Substitutions in a minibinder for a MobA-like NTP transferase domain

The target is a MobA-like NTP transferase domain-containing protein from Enterobacterales.

Target sequence: MAAGLSRRYRAASGGQHKLFGRLPSGDTVFEQSLRHAQQSGLSVRVILRPEDTGLQALAAQAGAAFHCVASGGLGESIAAGVAATAGWPGWLVALADMPQLTPETYLQVNAALAHARCARAVYGEQAGHPVGFRAEMLSALCALTGDEGARALLNSSPSARVVVDDPGCVWDIDLPSQLPRPAQ

Starting binder sequence: MTKREYIRRARRLIRIWRRRARRSRAARRLYEAFREILRALESVEEGSDAGREVMRRAAYILVSIIIII

Backbone model:
């Protein structure tokens, strides 16, 4: 998704990666998304493409470990991240283009894993991110491929719907017009 | 992960979330859950059946990893 699927934004912005767009906070989209995840207090791992050296530098500056994955699908990115962290009791999968997702929402979804194999944030009637998985889902997650990420897995498995008061869990950046006035 | 490591993580999350607990009901519930699991961890012997159950619950409350893609 974020690792390789920025084409519409690049076409609309004259070639810039959407994750470098600036927010009112002064952070890029990537920096703010990463900062909110880190502010939850949980460990964070970022999955990036080898050619995205600018994002790699920002992750390093923020003290976040990252892994590079050359292949293009969202499912393959999730699988790589989970495989690299196979000893953890659970995973929360989030997208780098969701800068309004709050640190609180991460922990609310995580807590639901005490009672469910899978969990996801819901705002109103809309399912969003993060999506959470217990360690027992390791094999299914490592087998993911394609552009739909974990959607088929979530559709075929019972999951906890964690209602959060956080519209950021369903809001992502797709176009430059969603950002404040671009710097020239 | 040992009982001592779970206690360290619980104390860290309590510090992070103490200030936020004043601003929202959801943050308050999280903060109180972290305090309750800390008390439970402090009250059990690591090798006991009760200790193993408390540490299993602590894993799901205190220890997951966020994968950003």
């Amino acid at each position: 998704m974020a690792a390789g699927l920025s084409r519409r934004y690049r076409a609309a912005s004259g070639g810039q990666h959407k994750l470098f767009g600036r927010l009112p906070s002064g952070d890029t989209v990537f920096e703010q998304s990463l900062r909110h995840a880190q502010q939850s207090g949980l460990s964070v791992r970022v999955i990036l493409r080898p050619e995205d050296t600018g994002l790699q530098a920002l992750a390093a500056q923020a003290g976040a470990a990252f892994h590079c994955v050359a292949s293009g699908g969202l499912g393959e990115s999730i699988a790589a991240g989970v495989a690299a962290t196979a000893g953890w009791p659970g995973w929360l999968v989030a997208l780098a283009d969701m800068p309004q997702l709050t640190p609180e929402t991460y922990l609310q979804v995580n807590a639901a894993l005490a009672h469910a194999r899978c969990a996801r944030a819901v705002y109103g009637e809309q399912a969003g991110h993060p999506v959470g998985f217990r360690a027992e889902m390791l094999s299914a997650l490592c087998a993911l491929t394609g552009d739909e990420g974990a959607r088929a897995l979530l559709n075929s498995s019972p999951s906890a719907r964690v209602v959060v008061d956080d519209p950021g869990c369903v809001w992502d950046i797709d176009l430059p017009s969603q950002l404040p006035r671009p710097a020239q | 992960m040992t009982k001592r490591e779970y206690i360290r993580r619980a104390r860290r999350l309590i510090r992070i979330w103490r200030r936020r607990a004043r601003r929202s009901r959801a943050a308050r519930r999280l903060y109180e859950a972290f305090r309750e699991i800390l008390r439970a961890l402090e009250s059990v012997e690591e090798g006991s059946d009760a200790g193993r159950e408390v540490m299993r619950r602590a894993a799901y409350i205190l220890v997951s990893i966020i994968i950003i893609i």

Every structure and binding outcome here is a computer prediction, and none comes from an assay.

The starting binder is the first template, and one mutant of it combines Trp17→Leu, Arg20→Ser and Leu62→Ser. In the first helix, Trp17 rests on target Pro103, Glu104 and Leu107 and hydrogen-bonds to the target's Ser40 backbone, while Arg20 bonds to its Gln39 backbone. Leu62, in the third helix, grazes target Leu42 and Asn110. True or false: this mutant is predicted to bind less tightly than the template.

Result: True, far less tightly. No reliable bound structure emerges. Lost first-helix contacts may matter, but the three substitutions cannot be judged separately.

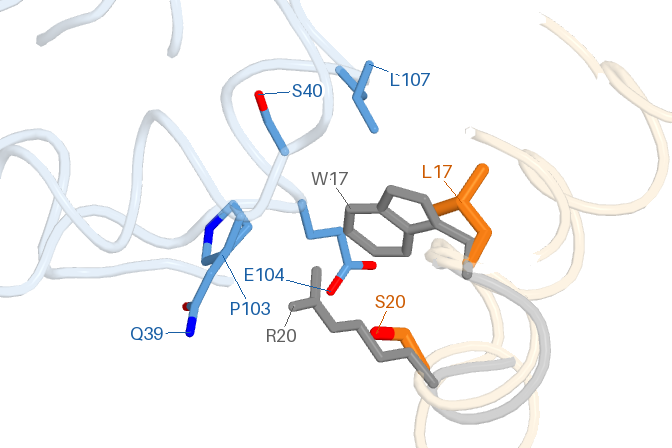
Trp17→Leu and Arg20→Ser, laid onto the template's pose near target Gln39, Ser40, Glu104 and Leu107, with old side chains gray, new ones orange and target residues blue. Only one of the repeated predictions is pictured each time, with dashes for its possible hydrogen bonds; only those that persist from model to model count as bonds in the text.

Binder Val63, in the loop after the third helix, lies against target Trp88 and Pro89. After Val63→Thr, is the binder expected to attach better?

Result: Yes, it attaches better in the model and becomes the template. Thr63 only brushes those two residues, so added contact does not explain the gain. A hydroxyl may simply suit a partly exposed position.

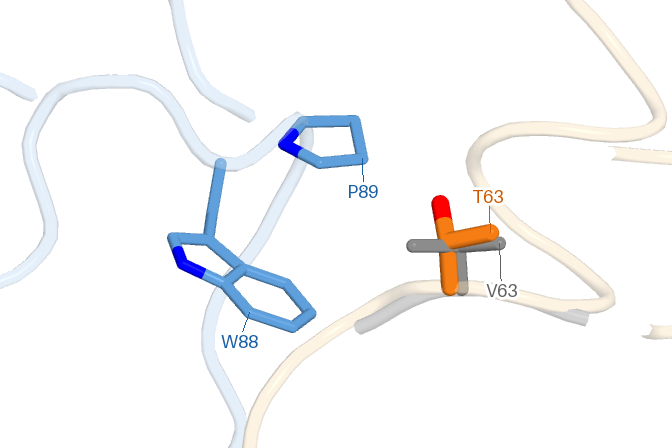
Val63→Thr beside target Trp88 and Pro89.

Binder Trp17 covers target Ser40, Pro103, Glu104 and Leu107. Is it correct that Trp17→Glu outperforms the template in predicted binding?

Result: Incorrect; it underperforms by a wide margin. Glu17 keeps only the Leu107 contact and sits close to target Glu104. Repulsion between the two negative charges, along with lost nonpolar packing, is the likely cause.

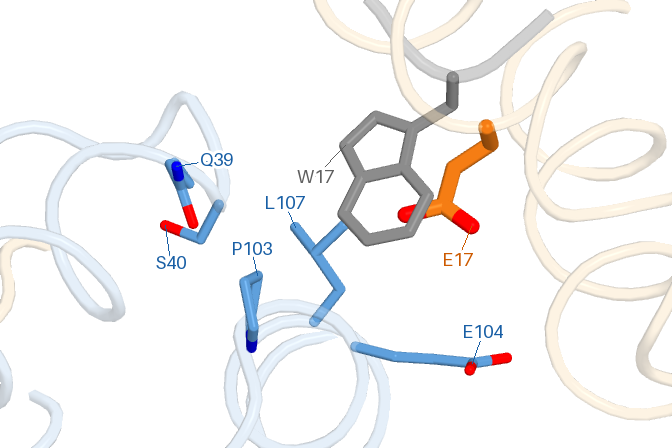
Trp17→Glu near target Ser40, Pro103, Glu104 and Leu107.

Ser64→Gln and Ile68→Gln come together. The binder's loop residue Ser64 touches target Gly90 and hydrogen-bonds to Asn110. Ile68, in the binder's terminal strand, contacts target Ala37, Val46 and Ala96. True or false: the pair weakens modelled binding.

Result: True, and greatly, leaving no dependable pose. A polar amide probably fits poorly among the nonpolar neighbours of position 68, though the longer side chain at 64 may also contribute.

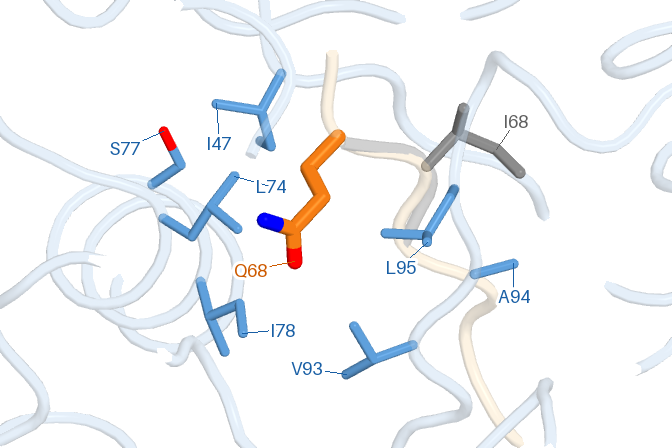
Ile68→Gln, with target Ile47, Leu74, Val93, Ala94 and Leu95 drawn.

Ile68→Leu and Ile69→Val both alter the binder's strand. Ile68 meets target Ala37, Val46 and Ala96, and Ile69 nestles among target Ile47, Leu74, Ser77, Ile78, Val93 and Leu95. Does the mutant attach better in the prediction?

Result: No, it attaches less well. Leu68 trades target Ala37 for Leu34, Ala94 and Leu95, while Val69 loses target Val93 and gains Met1. The strand's backbone bonds survive, so side-chain fit may be responsible: leucine favors strands less than isoleucine does, and valine fills less space.

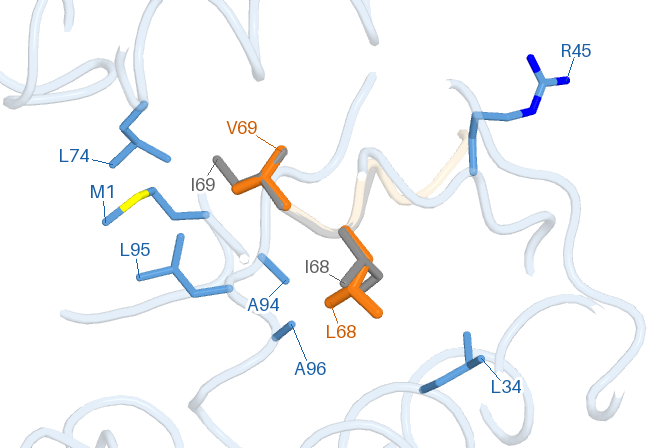
Ile68→Leu and Ile69→Val among target Met1, Leu34, Leu74, Ala94 and Leu95.

Another mutant pairs Ile16→Leu with Ile65→Pro. First-helix Ile16 skims target Gln39 and Gly41. Ile65, just before the strand, contacts target Ser43, Val44, Thr85, Trp88 and Trp91, with backbone bonds to Gly90 and Leu92. Is it correct that this mutant beats the template in computed binding?

Result: Correct, and both substitutions are carried forward. Leu16 remains peripheral. Pro65 keeps target Thr85, Trp88, Trp91 and the Leu92 bond, but, lacking a backbone NH, gives up the Gly90 bond. Its ring may stiffen the approach to the strand while suiting the tryptophans, although Leu16 could share the credit.

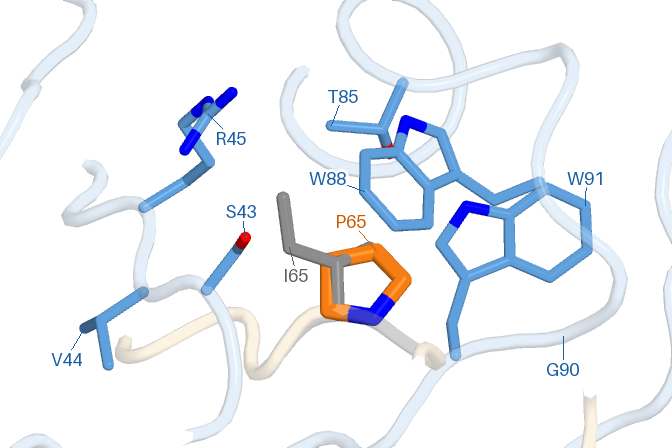
Ile65→Pro near target Ser43, Thr85, Trp88 and Trp91.

Binder Pro65 now sits against target Thr85, Trp88 and Trp91. True or false: Pro65→Asn is predicted to loosen binding.

Result: True, by a large amount. Asn65 hydrogen-bonds to target Ser43 and restores the Gly90 backbone bond, but leaves Thr85 and Trp91. Binder Ile69 also loses target Val93 and Leu95. Nonpolar packing seems worth more here than extra hydrogen bonds.

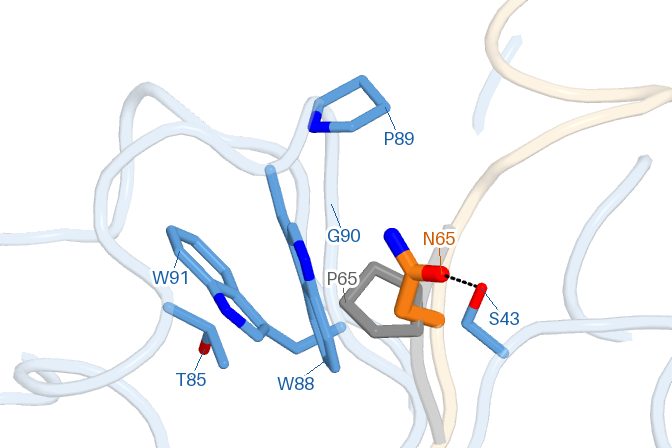
Pro65→Asn near target Ser43, Thr85, Trp88 and Trp91.

Binder Ile69 ends the strand in the pocket formed by target Ile47, Leu74, Ser77, Ile78, Val93 and Leu95. Is attachment expected to improve after Ile69→Tyr?

Result: No, it is modelled about as before, and the template keeps isoleucine. Tyr69 retains all those neighbours and adds target Ala94, while binder Ile68 loses target Leu34 and Val44. The pocket apparently has room for a ring, with gains and losses perhaps cancelling.

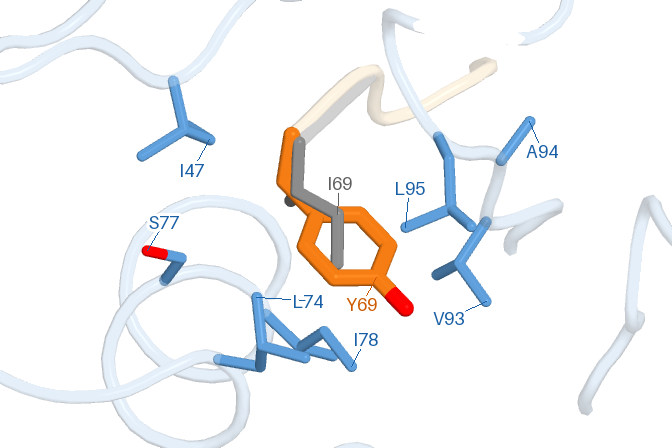
Ile69→Tyr among target Ile47, Leu74, Ile78, Val93 and Leu95.

Ser64→Leu replaces the binder residue that hydrogen-bonds to target Asn110, and the accompanying Ile69→Met replaces the one in the pocket by target Val93 and Leu95. Is it correct that this mutant is predicted to outperform the template?

Result: Incorrect; it falls far behind. Leu64 touches target Pro89, Gly90, Trp91 and Asn110, but its side chain cannot form the hydrogen bond. Met69 loses target Val93 and Leu95. Either loss could account for the drop.

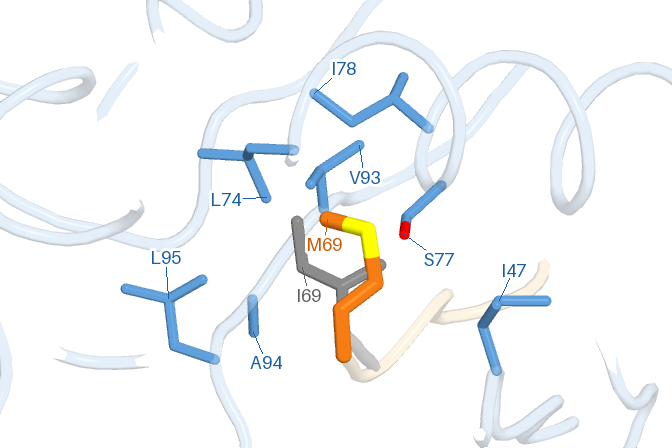
Ile69→Met among target Ile47, Leu74, Ile78, Val93 and Leu95.

Leu30→Phe is combined with Pro65→Asp. Leu30, in the second helix, leans on target Glu104 and Leu107, and Pro65 on target Thr85, Trp88 and Trp91. True or false: computed binding is weaker than the template's.

Result: True, much weaker. Phe30 exchanges target Glu104 for Gln108. Asp65 gains a salt bridge with target Arg45 and a hydrogen bond to Ser43, yet loses Trp91, as Asn65 did. That resemblance suggests a poor fit for polar groups at 65, though Phe30 may add to the cost.

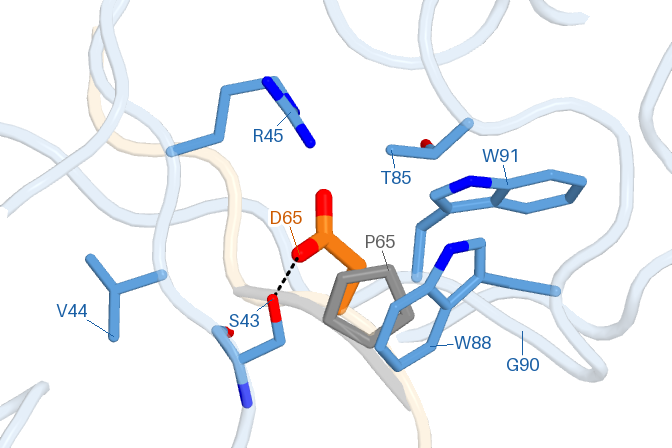
Pro65→Asp near target Ser43, Arg45, Trp88 and Trp91.

Arg9→Gln, Trp17→Met and Ile66→Val arrive together. In the first helix, Arg9 touches target Trp88, and Trp17 spans target Ser40, Pro103, Glu104 and Leu107. In the strand, Ile66 contacts target Ala37, Leu42, Val44, Leu92 and Tyr106. Does the model have this mutant attaching better?

Result: Yes, it attaches better, and all three substitutions enter the template. Gln9 hydrogen-bonds to the target's Gly41 backbone, Met17 touches just Leu107, and Val66 loses only Ala37. Binder Arg20 moves from target Gln39 to Pro103 and Glu104. Methionine may free space for that move while staying nonpolar, but no substitution is tested alone.

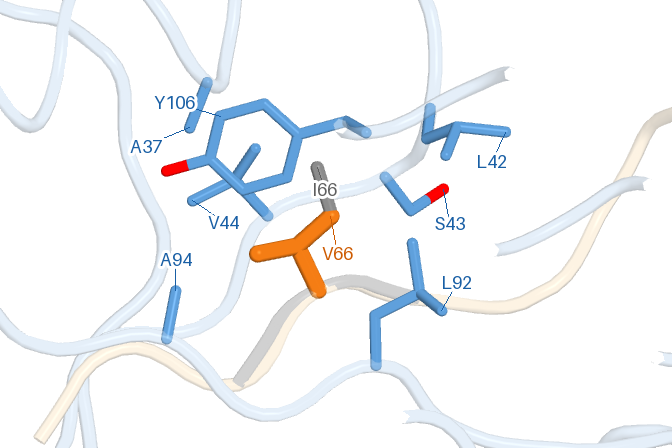
Ile66→Val among target Ala37, Leu42, Val44, Leu92 and Tyr106.

Binder Arg20 now forms a salt bridge with target Glu104, to which the binder's loop residue Ser24 also hydrogen-bonds. Is it correct that Arg20→Ser with Ser24→Ala outperforms the template in modelled binding?

Result: Incorrect; it underperforms heavily. Ser20 still hydrogen-bonds to Glu104, but Ala24 makes no lasting contact, and binder Ala26, Ala27 and Leu30 all lose touch with that glutamate. One neutral hydrogen bond probably cannot replace this network.

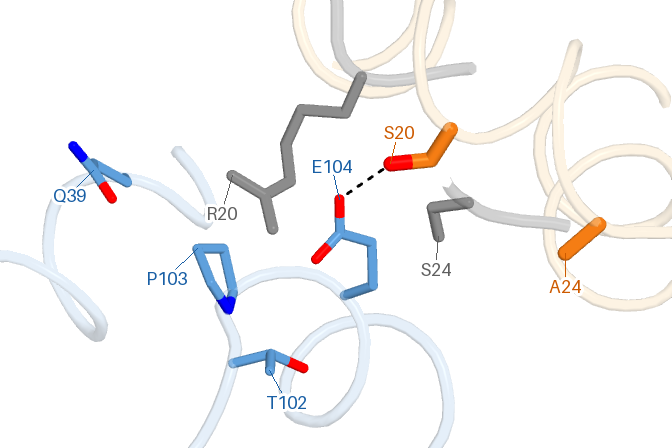
Arg20→Ser and Ser24→Ala near target Pro103 and Glu104.

Consider Ala59→Val, Pro65→Ser and Val66→Tyr. Third-helix Ala59 touches target Pro89, Pro65 meets the target's Trp88 and Trp91, and Val66 is tucked among target Leu42, Val44, Leu92 and Tyr106. True or false: the mutant is expected to bind less tightly.

Result: True, far less tightly. Val59 has no persistent contact. Ser65 bonds to target Asn110, as Ser64 does in the template, and Tyr66 takes over position 65's place by target Trp88 and its Leu92 backbone bond. The segment appears to slip by one residue, perhaps because tyrosine is too bulky for valine's pocket or because proline no longer restrains the loop.

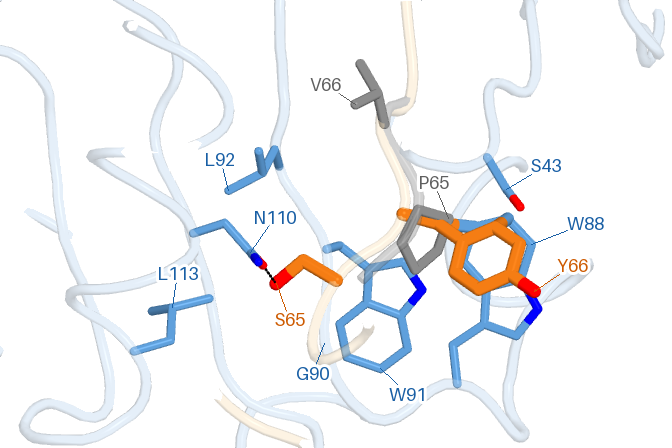
Pro65→Ser and Val66→Tyr near target Trp88, Trp91, Leu92 and Asn110.

Arg12→Tyr is paired with Ala27→Arg. First-helix Arg12 hydrogen-bonds to the backbone of target Gly41, and second-helix Ala27 lies against target Glu104. Is attachment predicted to be better than before?

Result: No, it is much poorer. Tyr12 touches Gly41 without the hydrogen bond. Arg27 forms a salt bridge with Glu104, but binder Ser24 and Ala26 lose their hold on it. The long side chain may disrupt more than it adds, and the missing Gly41 bond may also count.

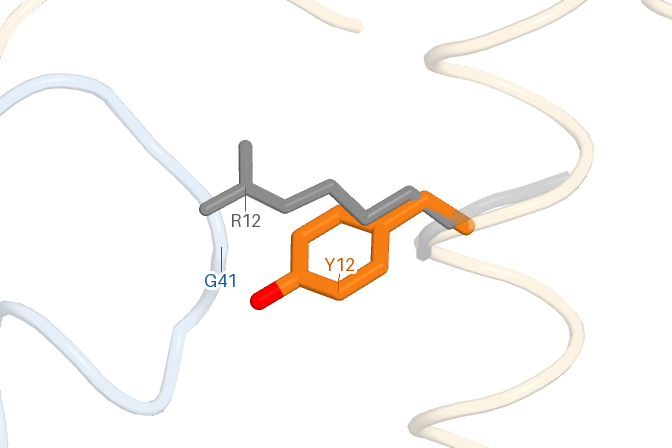
Arg12→Tyr beside target Gly41.

Ala27→Lys and Ala59→Ile enlarge two binder alanines, which touch target Glu104 and Pro89 respectively. Is it correct that this mutant surpasses the template in computed binding?

Result: Incorrect; it does far worse. Both new residues keep those partners, but Lys27 forms no salt bridge, and binder Ser24 and Ala26 again lose Glu104. The parallel with Arg27 suggests crowding at 27, though Ile59 may contribute.

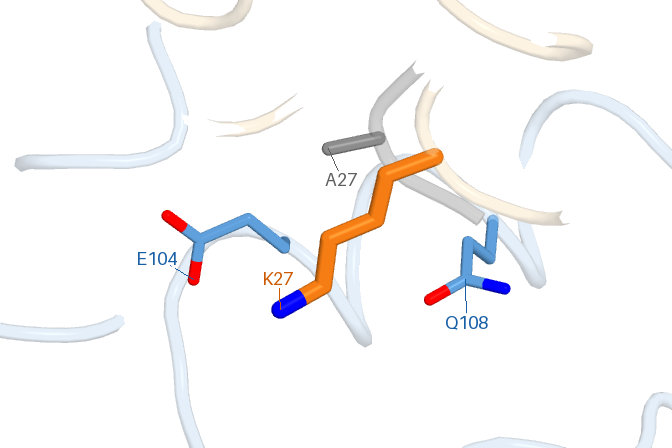
Ala27→Lys near target Glu104 and Gln108, with the old binder laid onto the new pose.

The best design overall carries Arg9→Gln, Ile16→Leu, Trp17→Met, Val63→Thr, Ile65→Pro and Ile66→Val. It is predicted to bind far better than the starting binder, with a confidently modelled interface.

Final binder sequence: MTKREYIRQARRLIRLMRRRARRSRAARRLYEAFREILRALESVEEGSDAGREVMRRAAYILTSPVIII

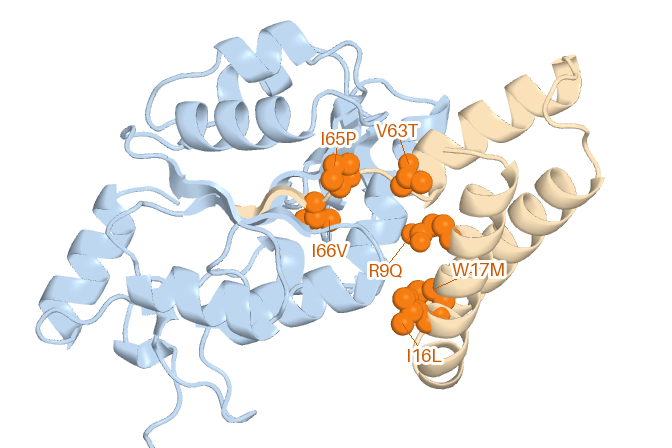
The final complex, with the target pale blue, the binder pale orange and side chains that differ from the start shown as orange spheres.

The predictions favor a nonpolar strand at binder positions 66 to 69, its backbone paired with target Ser43, Arg45 and Ile47 on one side and Ala94 and Ala96 on the other. Valine or isoleucine suits 66, and isoleucine serves at 67 to 69, with tyrosine tolerated at 69. Leading into the strand, they favor threonine at 63, serine at 64 to bond with target Asn110, and proline or another nonpolar residue at 65 against the target's tryptophans.

On the helices, the preferred arrangement has binder Gln9 and Arg12 bonding to target Gly41, nonpolar Met17, Leu30 and Phe34 covering target Leu107, and Arg20 and Ser24 holding target Glu104, while Tyr60 rests on target Leu113 and Ala114. The models argue against a negative charge at binder position 17 and polar side chains at 65. Less certainly, because other substitutions came along, they disfavor a polar residue at 68 and added bulk at 27, 59, 64 or 66. A new hydrogen bond or salt bridge is not expected to help if it displaces packing that is already there.